Biochemist: The target is the addiction module toxin RelE: MREIDITEECLEFIDKQDDRVSLKFFQLIEVIGEIKIVNSNFLKKLQSTQFYELRIKAGNEYRIVIFAIDHLNFAECTKAVCLCGFQKKGTKDYKKVIKQAERILEDYQKEK

The starting nanobody is: QVQLVESGGGLVRTGGSLRLSCAASGSNSIILAAKWYRQAPGLQREWIATIIGNDYIEYASSVEGRFTGSRENEETVYLYLNNLEPEDTAVYYCEVFIFSDLKRYWGQGTQVTVSS

Folding the sequences together gives this model.
């Protein structure tokens, strides 16, 4: 079992999407909270960063940036936080998204 | 209002099979995830299966290979119980996580009795 927290910014992104995206998001949150080893089709390490991405396909493709709070290996972590999301359209420059995620993580850690 | 109905239990002989059903009713009762549990008399409730959307299913080692979970549609999940043994005798419960209100609901249980 893994505790999954969701930032306000991440929830705001999800709330702007249609119900298909929201439904899939909450299904996948259940998966990553219940399952120790999550299939790489749903959750993948963002190489050269401190983050993972949750992969949502619901018509279009969406990504949620996740930080594993208490362990670098997601399989061993017991707490994680969803920081922000975006729609993936073709080639995506992750530099801007990672910078956003870092700012949100910093704010999250100050408030805890 | 979301209501959850479990059904499909009964009395069967050793080696028999049953199909349990867990159906959510009410407006927009979409099941995000379902868990099956069982409780034999005098024992603690035991987790046996988890079904999340169409993408994930996991079983307890005690039932893997004999029990199969599936999702019929957005409002109904099944648990197929095969090659039943007397030790499988229990009340079977489902817990569902509902999209419309993001709440979890329990059924009242369905009795499965396996005779020798």
């Amino acid at each position: 079992m893994r505790e999954i927290d969701i930032t306000e910014e991440c929830l705001e992104f999800i709330d702007k999407q249609d119900d298909r995206v929201s439904l899939k998001f909450f299904q996948l949150i259940e998966v990553i909270g219940e399952i120790k080893i999550v299939n790489s089709n749903f959750l993948k390490k963002l190489q050269s960063t401190q983050f993972y991405e949750l992969r949502i396909k619901a018509g279009n493709e969406y990504r949620i940036v996740i930080f594993a709070i208490d362990h670098l290996n997601f399989a061993e972590c017991t707490k994680a936080v969803c920081l922000c999301g975006f729609q993936k359209k073709g080639t995506k420059d992750y530099k801007k998204v990672i910078k956003q995620a870092e700012r949100i993580l910093e704010d999250y850690q100050k408030e805890k | 209002q979301v209501q959850l109905v479990e059904s499909g239990g009964g009395l069967v002989r050793t080696g028999g099979s049953l199909r349990l059903s867990c159906a959510a009713s009410g407006s927009n009762s979409i099941i995000l995830a379902a868990k099956w549990y069982r409780q034999a008399p005098g024992l603690q409730r035991e987790w046996i299966a988890t079904i999340i959307g169409n993408d994930y299913i996991e079983y307890a080692s005690s039932v893997e290979g004999r029990f199969t979970g599936s999702r019929e549609n957005e409002e109904t999940v099944y648990l197929y119980l095969n090659n039943l043994e007397p030790e499988d005798t229990a009340v079977y419960y489902c817990e569902v996580f509902i999209f419309s209100d993001l709440k979890r609901y329990w059924g009242q249980g369905t009795q499965v009795t396996v005779s020798s």

How does it sit?

Structural biologist: It lies along the target helix running from D19 to E34. With both chains numbered sequentially, the binder's I30, L32 and F99 gather around target L23, while its I52 covers target Q27, E30 and V31. Binder D55, K35 and R104 form salt bridges with target K24, E34 and E30, respectively. All structures and binding effects here are computed, with nothing measured.

Biochemist: Take binder mutations I30W and K35H. In CDR1, I30 touches target L23 and K35 pairs with target E34.

Structural biologist: The predicted loss is large, with no reliable pose. Histidine is shorter and mostly neutral, so it probably forfeits the salt bridge, though tryptophan's bulk could also matter.

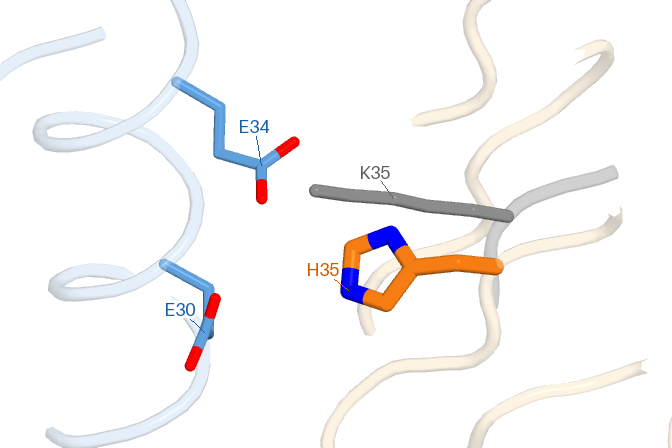
K35H near target E30 and E34, with the old side chain gray, the new orange and target residues blue. Each close-up shows one of several predicted models, with close polar atoms joined by dashes; only those that persist from model to model count as bonds in the text.

Biochemist: What about I30M with A33L? CDR1's A33 rests against target E30.

Structural biologist: Again a large predicted loss, and the placement is uncertain. Leucine may not fit where alanine does.

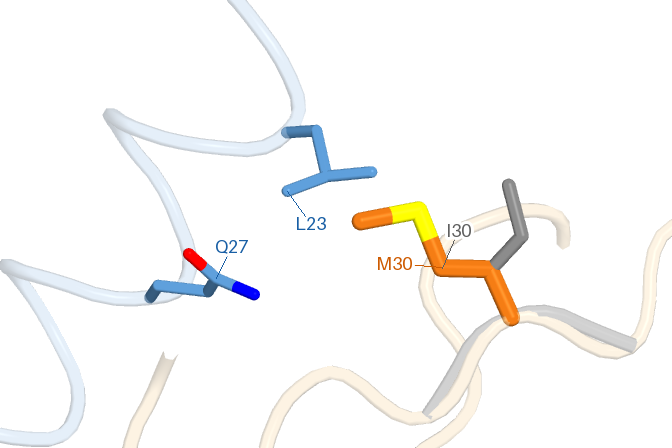
I30M, overlaid on the earlier pose, near target L23 and Q27.

Biochemist: And G53M in CDR2 with F97Y in CDR3? The old residues graze target Q27 and E30, respectively.

Structural biologist: Predicted binding is essentially unchanged, so the baseline, the best design so far, stays. M53 reaches target Q27 and L28, and Y97 meets target E30, but D55 loses its salt bridge, perhaps offsetting the added contact.

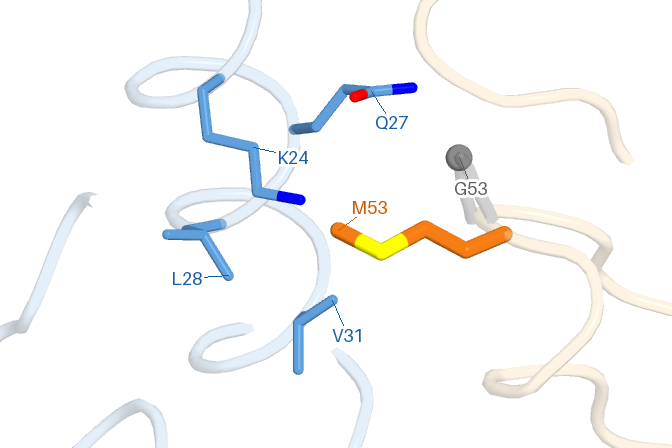
G53M among target K24, Q27, L28 and V31.

Biochemist: Consider D55W and Y56I in CDR2. D55 pairs with target K24 and touches F42; Y56 contacts target I35.

Structural biologist: That brings a predicted gain and becomes the baseline. W55 spreads over target K24, Q27, L28 and F42, while I56 only brushes target V31, I35 and F42. Covering this largely nonpolar patch seems worth more than the salt bridge.

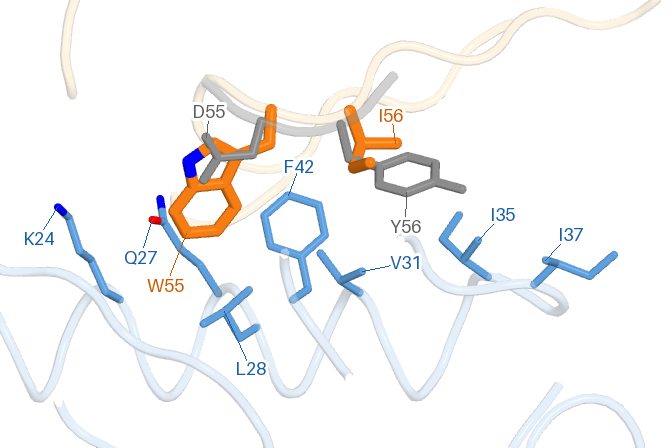
D55W and Y56I near target K24, L28, I35 and F42.

Biochemist: Now L32I, E58Y, F99H and K103R. L32 touches target L23 and Q27, E58 target I35, and F99 target S22 and L23; K103 has no stable partner.

Structural biologist: All four carry forward with a predicted gain. I32 contacts target F26 and Q27, and H99 adds hydrogen bonds to target S22 and the L23 backbone. Y58 and R103 make no consistent contact. The polar ring may help, but its contribution isn't isolated.

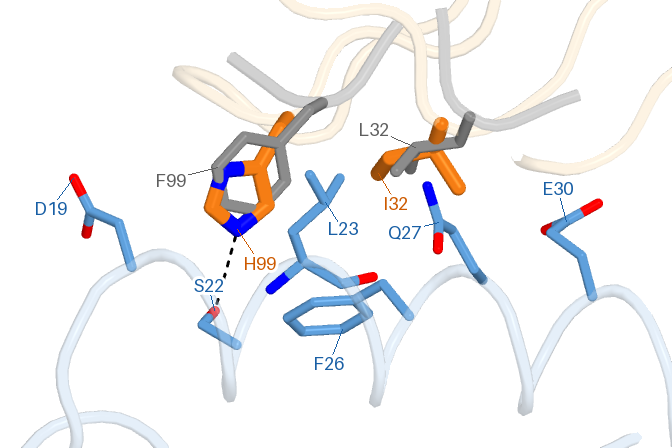
F99H and L32I near target S22, L23, F26 and Q27.

Biochemist: How about I30E and F97T, replacing residues against target L23 and E30?

Structural biologist: A loss is predicted. The new glutamate approaches target D19, probably causing repulsion, and the small threonine lets go of target E30.

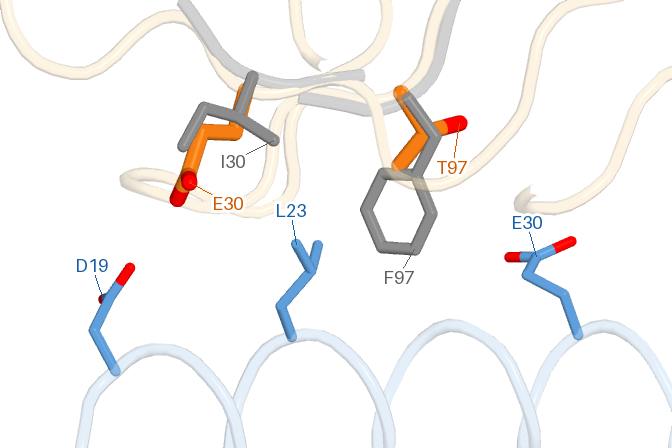
I30E and F97T near target D19, L23 and E30.

Biochemist: And I30L with W55F? I30 meets target L23, and W55 now lies on target Q27 and L28.

Structural biologist: This variant becomes the baseline with a predicted gain. L30 keeps target L23, and F55 covers target K24, Q27, L28 and F42. The binder's I31 backbone hydrogen-bonds to target Q27 and framework E74 reaches target L23, although H99 loses its bond to that residue's backbone. The smaller ring may let the loops settle more closely.

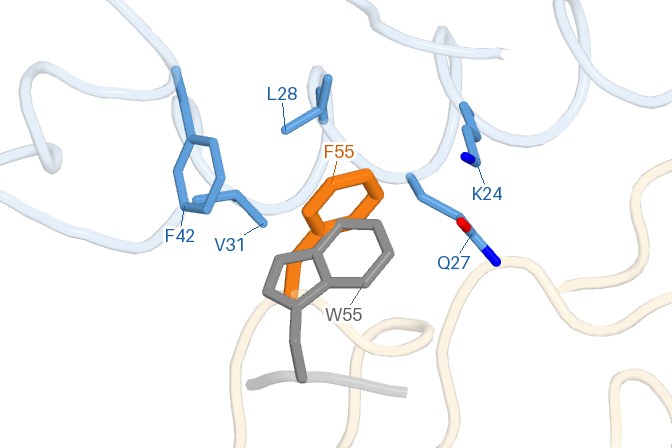
W55F against target K24, Q27, L28 and F42.

Biochemist: What of L30I and T50R? L30 contacts target L23, and CDR2's T50 skims target E34.

Structural biologist: The model predicts a large loss and cannot place the binder confidently. Earlier baselines accommodate I30, so I suspect arginine crowds the interface despite its complementary charge.

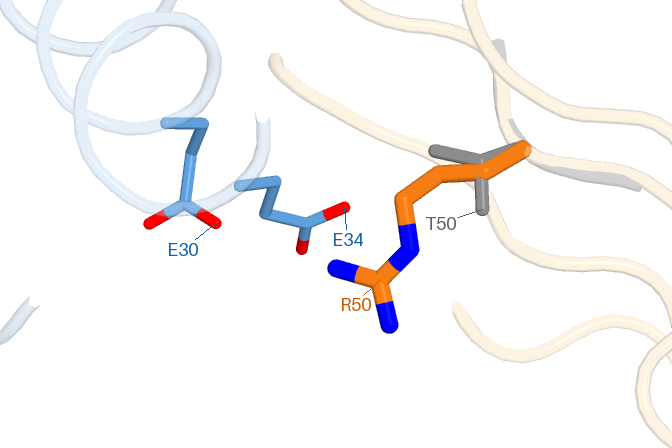
T50R, overlaid on the earlier pose, near target E30 and E34.

Biochemist: Take I52E and Y58F. I52 covers target Q27, E30 and V31; in this baseline, Y58 hydrogen-bonds to target E34 and touches I35.

Structural biologist: They give a large predicted loss, without a dependable pose. Glutamate would put negative charge beside target E30, and phenylalanine lacks the hydrogen-bonding hydroxyl.

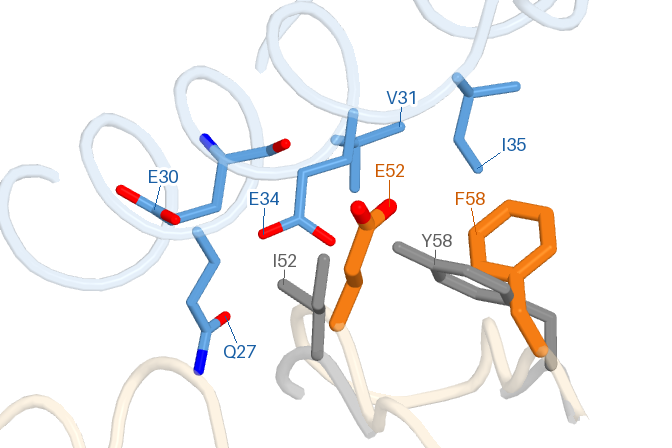
I52E and Y58F, overlaid on the earlier pose, near target E30, V31 and E34.

Biochemist: Suppose we combine I31V, A33G, F55D and Y58R. I31's backbone bonds to target Q27, A33 grazes target E30, F55 covers the target's L28 patch, and Y58 holds target E34 and I35.

Structural biologist: The predicted loss is large, and no convincing pose emerges. Removing both aromatic rings plausibly costs packing, but the four mutations can't be separated.

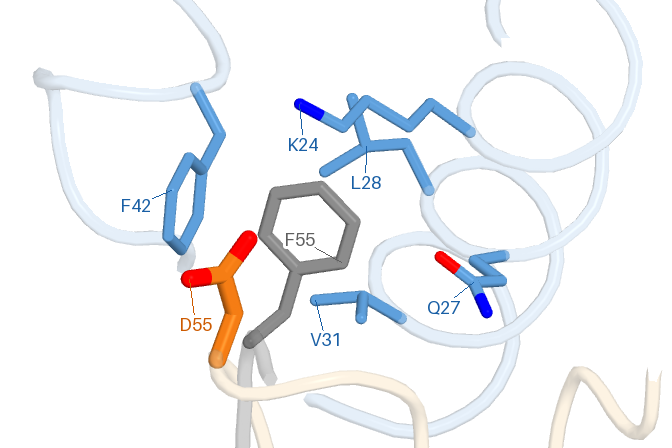
F55D, overlaid on the earlier pose, near target K24, L28 and F42.

Biochemist: What about G53I, F55V, F97I and H99Y? G53 brushes target Q27, F55 covers that same patch, F97 touches target E30, and H99 contacts target S22 and L23.

Structural biologist: The binder shifts, with a large predicted loss. I53 touches target Q27 and F42, I97 keeps target E30, and Y99 hydrogen-bonds to target D19 and S22. But V55 retains only target F42, and R104's salt bridge breaks, which may outweigh the additions.

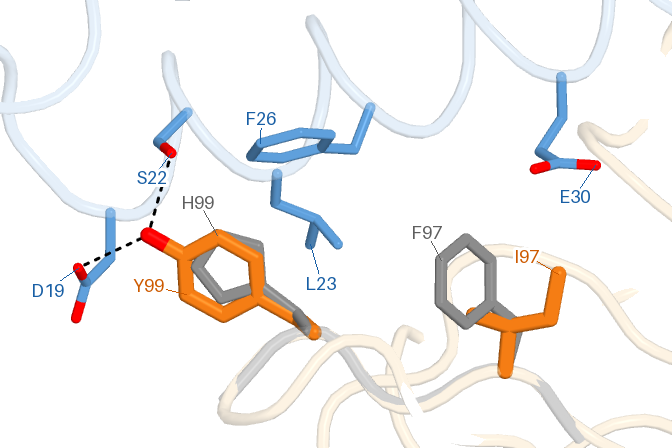
H99Y and F97I near target D19, S22, F26 and E30.

Biochemist: And just F55D with Y58F, changing the rings at target L28 and E34?

Structural biologist: A large predicted loss follows. D55 finds no lasting contact, so the original salt bridge doesn't return. F58 keeps target I35 but loses the E34 bond, and binder I31 and E74 disengage. Position 55 may help seat the other loops.

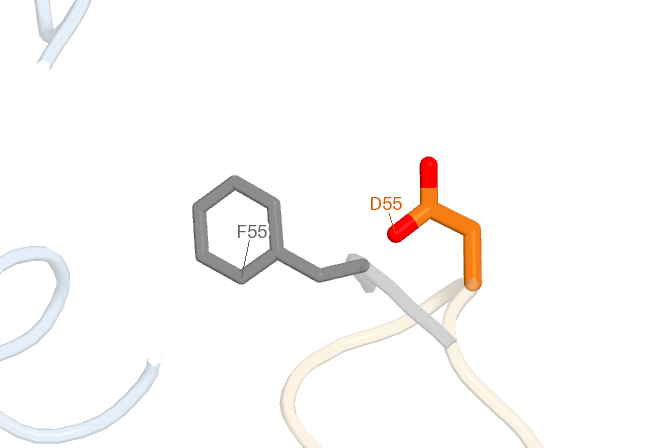
F55D, with the old binder overlaid on the new pose and no target residue close enough to draw.

Biochemist: Then N28H and F97L? CDR1's N28 grazes target D19, and F97 meets target E30.

Structural biologist: Predicted binding holds level, and the baseline stays. Both replacements keep those contacts, suggesting that position 97 needn't be aromatic.

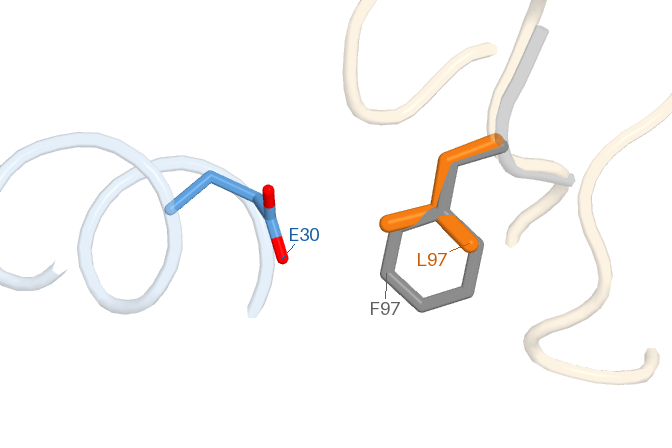
F97L beside target E30.

Biochemist: How do I32Y and K35N fare? I32 lies against target F26 and Q27, and K35 pairs with target E34.

Structural biologist: They bring a large predicted loss and an unresolved pose. Tyrosine may be too big against the helix, and asparagine cannot form the salt bridge.

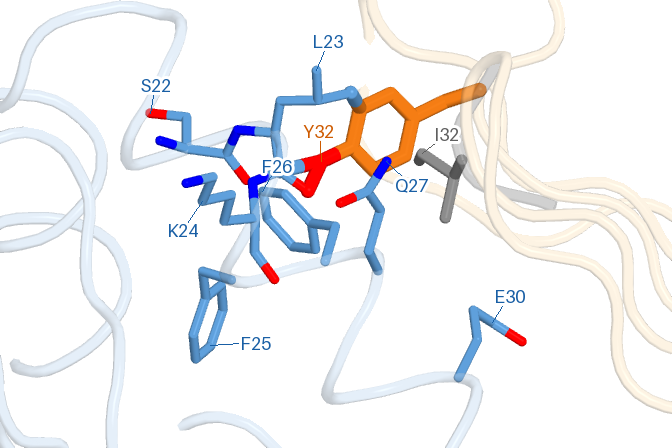
I32Y near target L23, F26 and Q27.

Biochemist: And I32V with H99T, at the contacts with target F26 and S22, respectively?

Structural biologist: Here too the predicted loss is large and the placement unreliable. Shortening both side chains may leave this stretch of helix poorly covered.

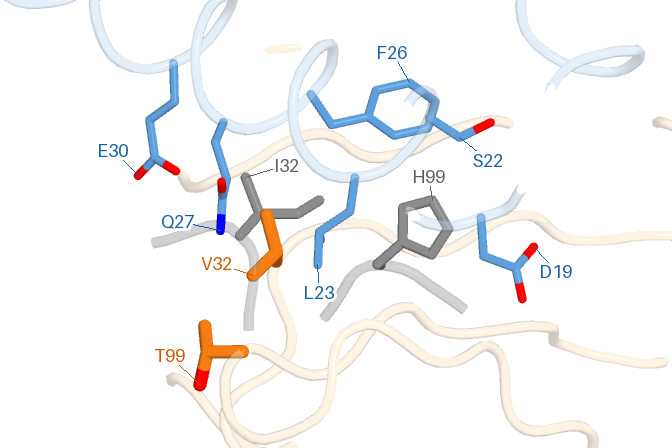
I32V and H99T near target S22, L23, F26 and Q27.

Biochemist: Consider F55E and H99Y. F55 covers the target's L28 patch, and H99 hydrogen-bonds to target S22.

Structural biologist: The prediction is a large loss. Y99 bonds to target D19 and S22, but E55 has no stable partner, and binder I31 and E74 disengage. The resemblance to the F55D and Y58F variant points toward the acid at 55.

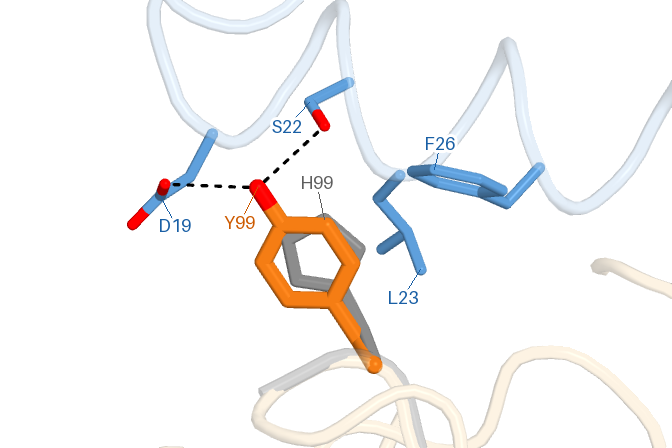
H99Y near target D19, S22, L23 and F26.

Biochemist: What about A33W and I52G? A33 skims target E30, while I52 covers target Q27, E30 and V31.

Structural biologist: A large loss is predicted, with no trustworthy pose. Tryptophan probably crowds the helix, while glycine removes a central packing side chain.

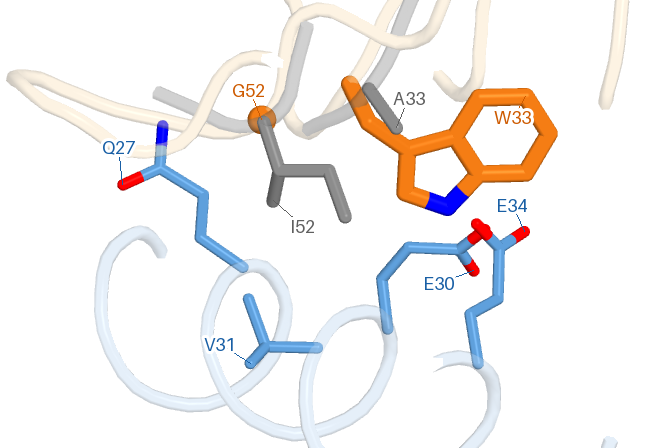
I52G and A33W near target Q27, E30, V31 and E34.

Biochemist: Take I32V, I52Y, Y58Q and F97M. I32 touches target F26 and Q27, I52 target Q27 through V31, Y58 target E34 and I35, and F97 target E30.

Structural biologist: That yields a predicted loss. V32 and M97 keep their partners, and Y52 takes over the hydrogen bond to target E34 as Q58 retains only target I35. However, F55 leaves target Q27 and L28, and I31's backbone bond disappears. The larger residue at 52 may displace them.

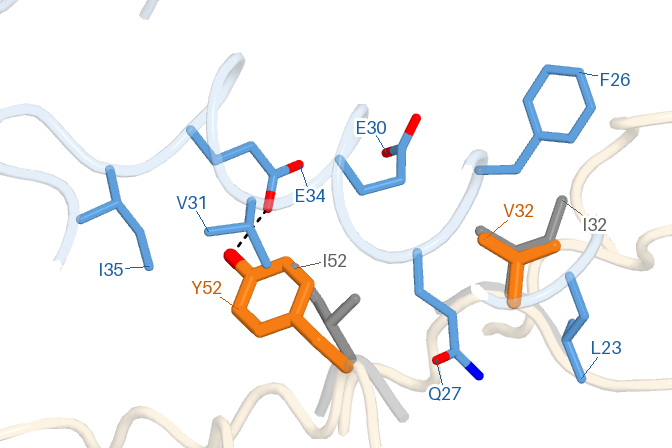
I52Y and I32V near target F26, Q27, V31 and E34.

Biochemist: Which design is best overall?

Structural biologist: The one carrying I30L, L32I, D55F, Y56I, E58Y, F99H and K103R, with a confidently modelled interface and a large predicted gain over the start: QVQLVESGGGLVRTGGSLRLSCAASGSNSLIIAAKWYRQAPGLQREWIATIIGNFIIYYASSVEGRFTGSRENEETVYLYLNNLEPEDTAVYYCEVFIHSDLRRYWGQGTQVTVSS

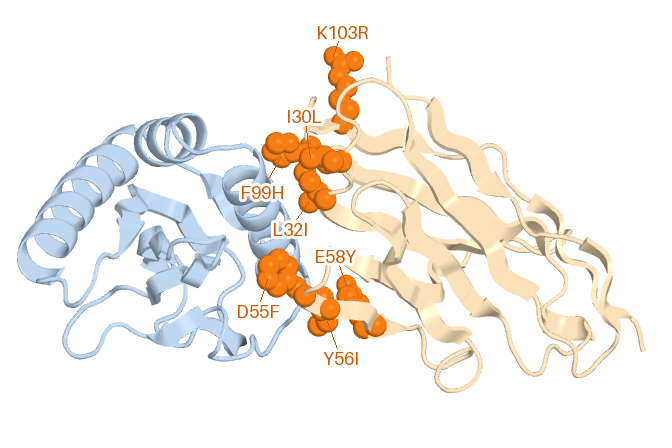
The final complex, target pale blue and binder pale orange, with side chains changed from the start as orange spheres.

Biochemist: So what does this target want?

Structural biologist: The predictions favor an aromatic residue at binder position 55, over target K24, Q27, L28 and F42, and medium aliphatic residues at 30, 32 and 52 along the helix. They favor K35 and R104 opposite target E34 and E30, with Y58 hydrogen-bonding to target E34 and H99 to target S22. Position 97 accepts several sizeable nonpolar side chains against target E30.

Because mutations come in groups, individual effects remain inferences. Still, the predictions argue against acids at 30, 52 or 55, extra bulk at 32, 33 or 50, and giving up the positive charge at 35.